# Residue replacements in a nanobody designed against Jden_1581

The target is UPF0225 protein Jden_1581 from Actinomycetes, possibly a single domain of it: MTTPANRHLACPCGSSAPYIACCAPFHGHRATPLTPEQLMRSRYSAYTVGDIDYVRDTWHPDTRPDDLTLDDSLVWTRLRILDAPPVTGDTGYVTFRAHWRDGNARGSMTEQSRFVKVDGQWLYELGEVTQRVTT

The starting binder is a nanobody (VHH): QVQLQESGGGLVQAGGSLRLSCAASGTTISTYAMGWYRQAPGKQREWVAGIDNFGETKYADFVKGRFTISRDNAKNTVFLQMNSLKPEDTAVYYCNRFPSLHHALRSPWGKGTQVTVSS

A model of the two together, with the target as the first chain:
Amino acid sequence: MTTPANRHLACPCGSSAPYIACCAPFHGHRATPLTPEQLMRSRYSAYTVGDIDYVRDTWHPDTRPDDLTLDDSLVWTRLRILDAPPVTGDTGYVTFRAHWRDGNARGSMTEQSRFVKVDGQWLYELGEVTQRVTT
Amino acid sequence: QVQLQESGGGLVQAGGSLRLSCAASGTTISTYAMGWYRQAPGKQREWVAGIDNFGETKYADFVKGRFTISRDNAKNTVFLQMNSLKPEDTAVYYCNRFPSLHHALRSPWGKGTQVTVSS
């Protein structure tokens, strides 16, 4: 597990709060996301800080890849939540755009992610990527 | 485990053509955007071309119409047709998935396929 170099810097998820007061409690298991959007932001932050255990643990086991290894050459640089409608029952959706860099390549992707609540815990289930942009 | 195997490289004279193939196993690539990349000795890996799951293609500026990316989802394979090759195209060519956050999983880079263009 990779720990962020400066926990007091702005959280990678774009909330404007410091990491230590935003996503770090979720990564440290001191709090649990209460909404699909909160889970989405915490998972994005986990990708940026390299917390593969958090990514694995918040993925629905029926859809989680067997071999989960983060790509060290890929840097996620920005997250925008585009839509996070109110939850209906145990299912919720979040539409987001995430920006990335890979060497001299840059781009973004937009996805509508489905989250499901299982035994009181929100988990990422699956998503539909609706747009990809490259520069 | 996901594996990508590039093939089709070789030695060719300037102005010649090669067709590269990228066979995927351990996953079905039809739902992913795919890309071709290249790396010359001492240089960083650079993006060459991309194709999304709807078939839309994009190319790096240096391609200038010489390369065509395509996919055959039934064969779980991506191709790069390279025409009018130049010595500066000499590199190891790789394929990989295009970035997607939740699936920013490592598709392990393959060994690549060497393309050498002689002058």

Numbering runs sequentially along each chain, without an antibody scheme. All structures and outcomes are computed predictions and may not match real binding.

Initially, the binder's third complementarity-determining loop (CDR3) lies against a largely aromatic target surface, including helical Tyr44 and Tyr47 and strand residues Trp76, Phe96 and Trp100. Nearby are a target loop carrying Asp71 and the C-terminal strand, Val129 to Thr135. Each candidate modifies the baseline, the best binder so far, and is compared with it.

## Candidate 1

In p.Ala33Leu + p.Pro99Phe + p.Arg106Tyr, the original alanine touches target Arg132, the proline Leu74, Trp76 and Trp100, and the arginine Thr69 and Asp71. The candidate ranks lower. It cannot be placed reliably on the target, leaving the cause unresolved.

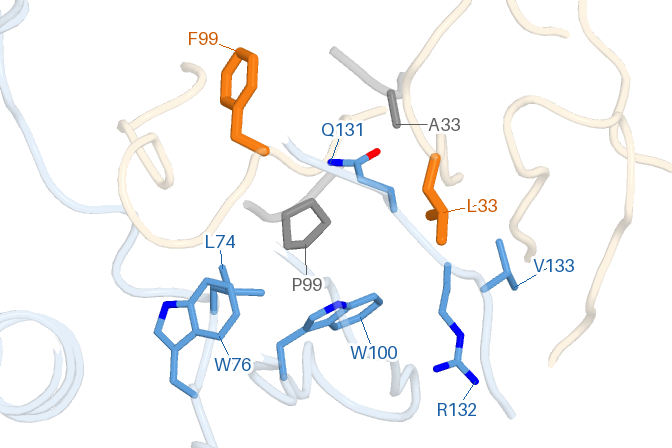
Replacements p.Pro99Phe and p.Ala33Leu (old side chains gray, new orange) with target Trp76, Trp100 and Arg132 (blue). Throughout, dashed lines are the polar contacts of just the one model drawn; the description keeps to bonds found in a majority of the models.

## Candidate 2

Replacement p.Leu101Ala shortens a side chain nestled among target Tyr44, Tyr47, Trp76 and Phe96. Binding is predicted to be weaker, and no dependable pose emerges. Alanine is probably too small to fill this aromatic pocket.

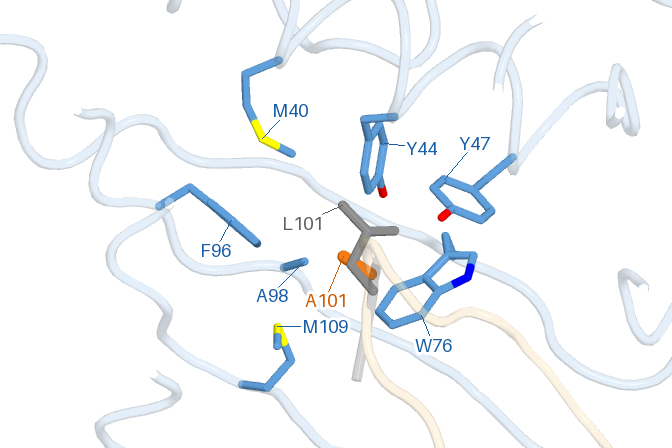
Replacement p.Leu101Ala with target Tyr44, Tyr47, Trp76 and Phe96.

## Candidate 3

This candidate combines p.Thr31Asp + p.Tyr32Arg + p.Ser100Ile + p.His102Tyr. The first three positions only graze the target, while the histidine meets target Met40, Phe96 and Tyr124 and hydrogen-bonds to Arg43 and Ser113.

The set is predicted to be tolerated, ranking about level, and is not kept. Arginine hydrogen-bonds to target Gln131, isoleucine contacts Met109 and Val129, and the new tyrosine reaches Trp59 but lacks those two histidine bonds. Gains and losses may cancel.

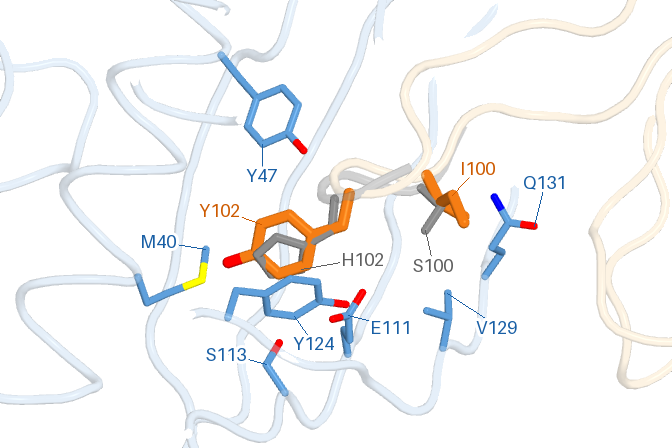
Replacements p.His102Tyr and p.Ser100Ile with target Met40, Tyr124 and Val129.

## Candidate 4

In p.Asn53Thr + p.His103Gln, the asparagine brushes target Arg132 and the histidine rests on Trp59. The pair ranks higher and becomes the baseline.

Binder Thr53 forms a backbone-to-backbone hydrogen bond with target Gln131, and binder Asp52 gains a salt bridge to target Arg132. The new glutamine has no stable contact. Better engagement of the C-terminal strand may explain the gain, though neither replacement is tested alone.

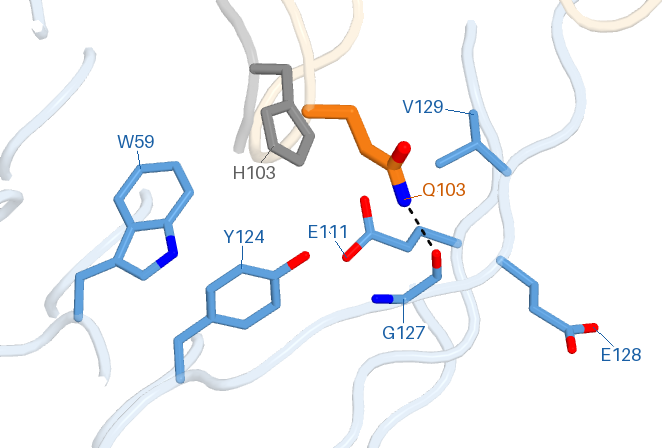
Replacement p.His103Gln with target Trp59, Glu111 and Tyr124.

## Candidate 5

Replacement p.Phe54Leu removes a CDR2 ring lying against target Arg132. The result is inferior by the score. Leucine makes no lasting contact, suggesting that a flat aromatic face better suits arginine's planar charged group.

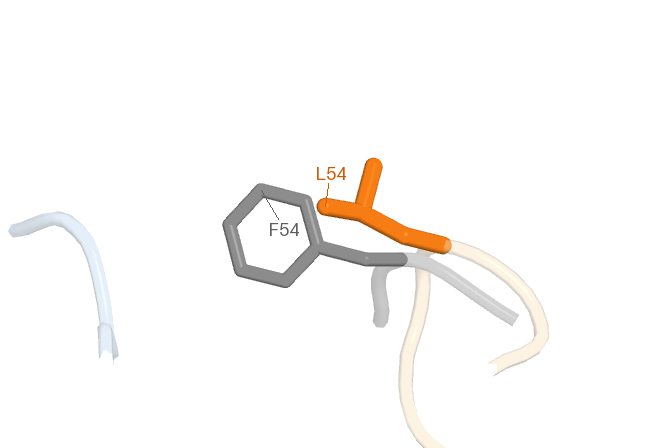
Replacement p.Phe54Leu, with the old binder overlaid on the new pose and no target residue near enough to draw.

## Candidate 6

Three side chains shrink in p.Ala33Gly + p.His102Ala + p.Ala104Gly. In the baseline, binder Ala33 contacts target Gln131, the histidine touches Met40, Tyr47, Phe96, Glu111 and Tyr124, and binder Ala104 has no consistent partner.

The candidate is predicted to bind much more tightly and is adopted. Binder Gly33 keeps a backbone hydrogen bond to target Gln131, while the other two new residues touch only lightly. Binder Trp47, Thr53 and Phe98 add packing along the C-terminal strand. Reduced bulk may let the binder settle there, but individual contributions cannot be separated.

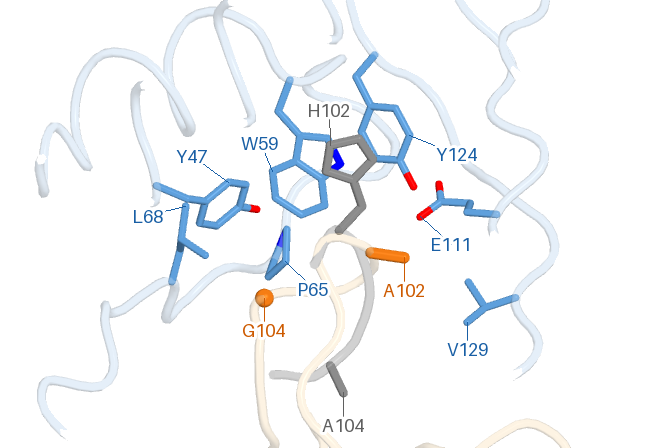
Replacements p.His102Ala and p.Ala104Gly with target Trp59, Glu111 and Tyr124.

## Candidate 7

In p.Pro99Val + p.Leu101Val, the proline sits against target Leu74, Trp76 and Trp100, and the leucine against Tyr47, Trp76, Phe96 and Met109. The pair ranks far lower. Most contacts survive, but binder Val101 falls short of target Phe96. Poorer pocket filling or the loss of proline's rigidity could be responsible.

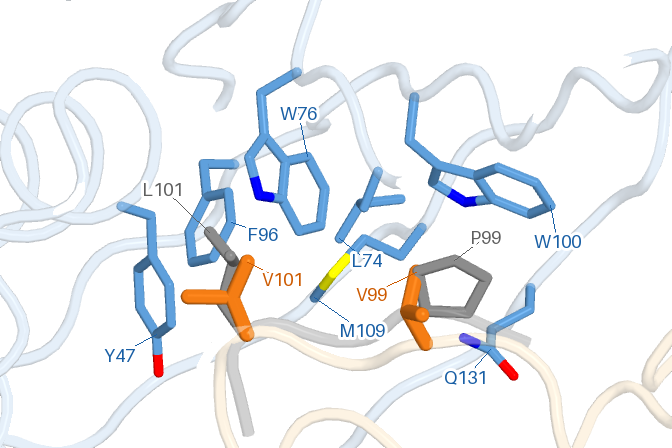
Replacements p.Leu101Val and p.Pro99Val with target Trp76, Phe96 and Trp100.

## Candidate 8

Replacement p.Leu105Gly deletes a side chain touching target Tyr47, Leu70 and Trp76. It is predicted to be advantageous and is carried forward. Glycine makes little contact, while binder Arg106 gains packing against target Asp71. Extra room or backbone freedom may outweigh the lost hydrophobic contacts.

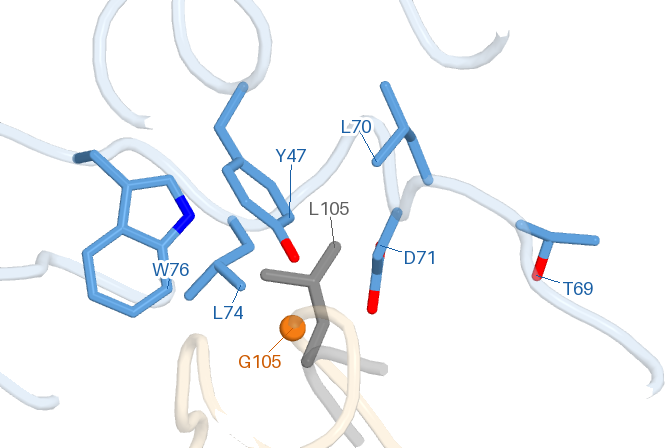
Replacement p.Leu105Gly with target Tyr47, Leu70, Asp71 and Trp76.

## Candidate 9

The pair p.Pro99Tyr + p.Arg106Asn replaces the proline beside target Trp76 and Trp100 and an arginine salt-bridged to Asp71 and Asp102. Much weaker binding is predicted. Tyrosine hydrogen-bonds to both aspartates and asparagine to Asp71, but the salt bridges disappear. Neutral bonds may not make up for the lost charge pairing and loop rigidity.

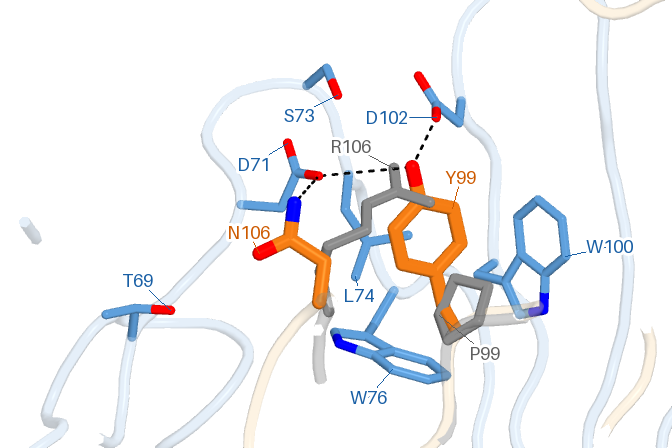
Replacements p.Pro99Tyr and p.Arg106Asn with target Asp71, Trp100 and Asp102.

## Candidate 10

In p.Asp52Ser + p.Tyr59Phe + p.Pro99Ala, the aspartate pairs with target Arg132, the tyrosine skims Thr135, and the proline meets Leu74, Trp76 and Trp100. This candidate is far inferior by the score and has no reliable pose. Losing either the salt bridge or the proline ring is a plausible cause.

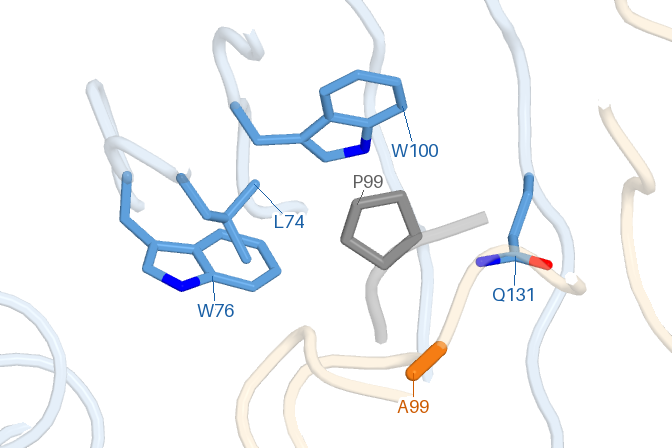
Replacement p.Pro99Ala, overlaid on the earlier design's pose, with target Leu74, Trp76 and Trp100.

## Candidate 11

The set p.Pro99Tyr + p.Leu101Lys + p.Gly105Gln alters two residues resting on target Trp76 and a glycine that scarcely reaches it. It is predicted to be severely damaging. The pose is uncertain, though burying lysine's charge in the aromatic pocket would probably be costly.

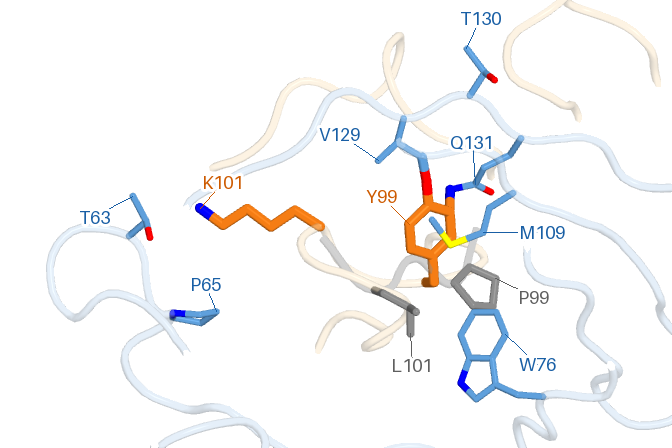
Replacements p.Pro99Tyr and p.Leu101Lys with target Trp76, Met109 and Gln131.

## Candidate 12

Replacement p.Gly33Gln adds a side chain where the binder has a backbone hydrogen bond to target Gln131. The candidate ranks far lower.

Glutamine lies against target Arg132, but that hydrogen bond is gone. Binder Asp52 also loses its salt bridge, and binder Thr53 its backbone pairing. This single change suggests that bulk here pushes CDR2 off the target strand.

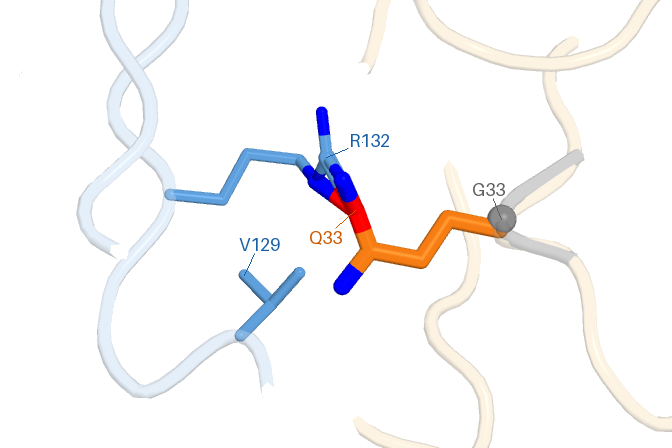
Replacement p.Gly33Gln with target Val129 and Arg132, the old binder overlaid on the new pose.

## Candidate 13

In p.Thr53Tyr + p.Ala102Ile + p.Gly104Met, the threonine hydrogen-bonds to target Gln131, while the alanine and glycine lightly touch Trp59 and its surroundings. The combination is predicted to bind far more weakly.

Isoleucine gains packing around target Glu111, and methionine along target Leu68, Thr69 and Leu70. However, tyrosine lacks threonine's side-chain hydrogen bond, and binder Asp52 loses its salt bridge. The added bulk may disturb the fit against the strand.

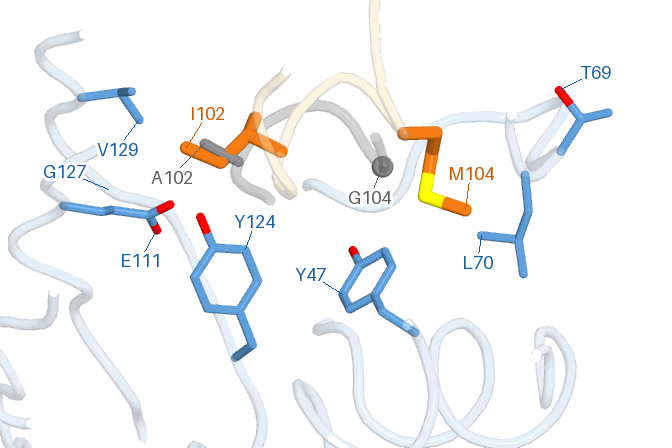
Replacements p.Gly104Met and p.Ala102Ile with target Thr69, Leu70 and Glu111.

## Candidate 14

Here p.Asp52Ser + p.Ser100Arg + p.Leu101Ile changes a salt-bridge partner of target Arg132, a serine grazing Met109 and Val129, and the leucine in the aromatic pocket. It ranks far below the baseline.

The new arginine pairs with target Glu111 and isoleucine retains the pocket contacts, but binder Ser52 cannot form a salt bridge. That loss may dominate, although the contacts alone do not explain so large a drop.

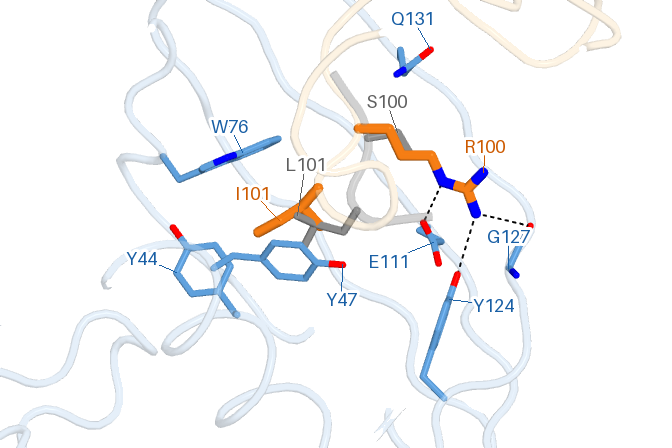
Replacements p.Leu101Ile and p.Ser100Arg with target Tyr47, Trp76 and Glu111.

## Candidate 15

In p.Phe54Lys + p.Glu56Tyr + p.Leu101Ile + p.Gly104His, the phenylalanine touches target Thr130 and Arg132, and the glutamate pairs with Arg132. The leucine fills the pocket, and the glycine brushes target Leu68.

A large loss of binding strength is predicted. Histidine reaches target Pro65 and Leu68, but isoleucine misses Phe96 and Met109. Both new CDR2 residues disengage, and binder Thr53 loses its hydrogen bonds. Swapping negative charge for positive near target Arg132 probably contributes.

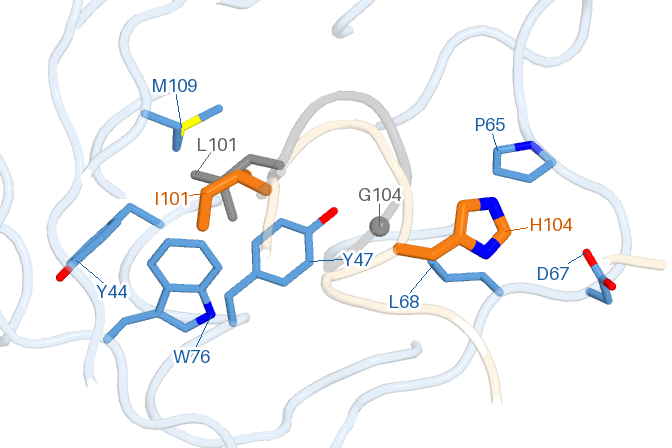
Replacements p.Leu101Ile and p.Gly104His with target Tyr47, Pro65 and Leu68.

## Candidate 16

The set p.Glu56Pro + p.Pro99Arg + p.Leu101Phe + p.Gly104Ile replaces the glutamate paired with target Arg132, two residues against Trp76, and the glycine near Leu68. By the score it is far inferior. No trustworthy pose is obtained, so the loss cannot be traced to particular contacts.

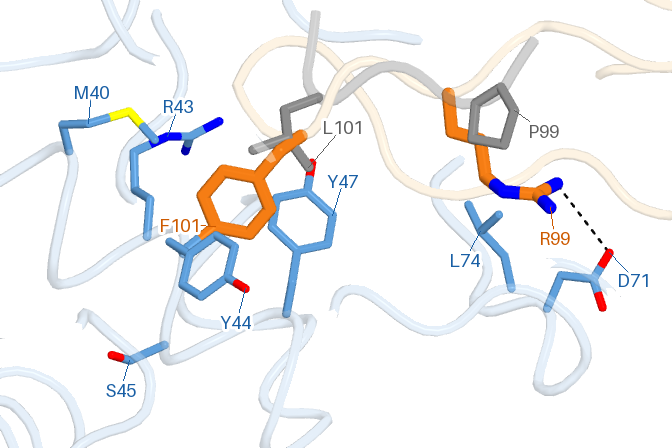
Replacements p.Leu101Phe and p.Pro99Arg with target Tyr44, Tyr47 and Asp71.

## Candidate 17

The replacements p.Thr28Leu + p.Ile29Val + p.Thr31Tyr + p.Tyr32Asn all lie in CDR1. The first two positions have no stable contact, while the others graze target Val129 and Gln131, respectively. The candidate ranks higher and is kept. Contacts are essentially unchanged and do not explain the improvement.

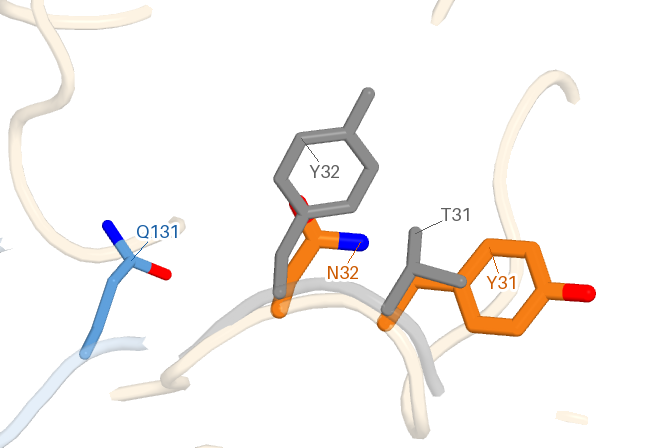
Replacements p.Tyr32Asn and p.Thr31Tyr with target Gln131.

## The resulting design

Candidate 17, which also carries the replacements from candidates 4, 6 and 8, is the best overall. It ranks far above the starting binder, and its interface is predicted with confidence.

Its sequence is: QVQLQESGGGLVQAGGSLRLSCAASGTLVSYNGMGWYRQAPGKQREWVAGIDTFGETKYADFVKGRFTISRDNAKNTVFLQMNSLKPEDTAVYYCNRFPSLAQGGRSPWGKGTQVTVSS

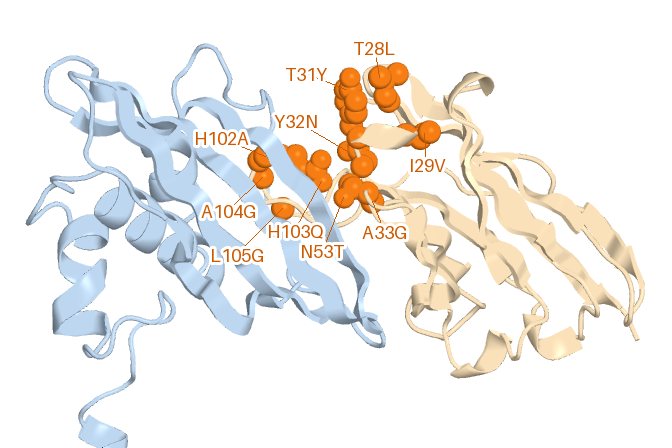
The final complex, with the target pale blue, the binder pale orange and side chains that differ from the start as orange spheres.

## What the predictions favor

Along the target's C-terminal strand, the predictions favor close backbone contact. Binder Gly33, Thr53, Phe98 and Pro99 all hydrogen-bond to target Gln131, and framework Trp47 lies against target Val133. Target Arg132 appears best served by acidic residues at binder positions 52 and 56 and an aromatic ring at 54.

On the aromatic surface, they favor leucine at binder position 101 and proline at 99. Every candidate altering either ranks lower, though only p.Leu101Ala is tested alone. A positive side chain at binder position 106 complements target Asp71 and Asp102, while small residues at binder positions 102, 104 and 105 seem to give these anchors room.

The changes to avoid are bulk at binder position 33, a shortened side chain at 101, loss of the ring at 54 and, on evidence from combined replacements, removal of the salt bridges. In these predictions, extra contacts elsewhere do not compensate for disturbing the strand pairing or the charged partners.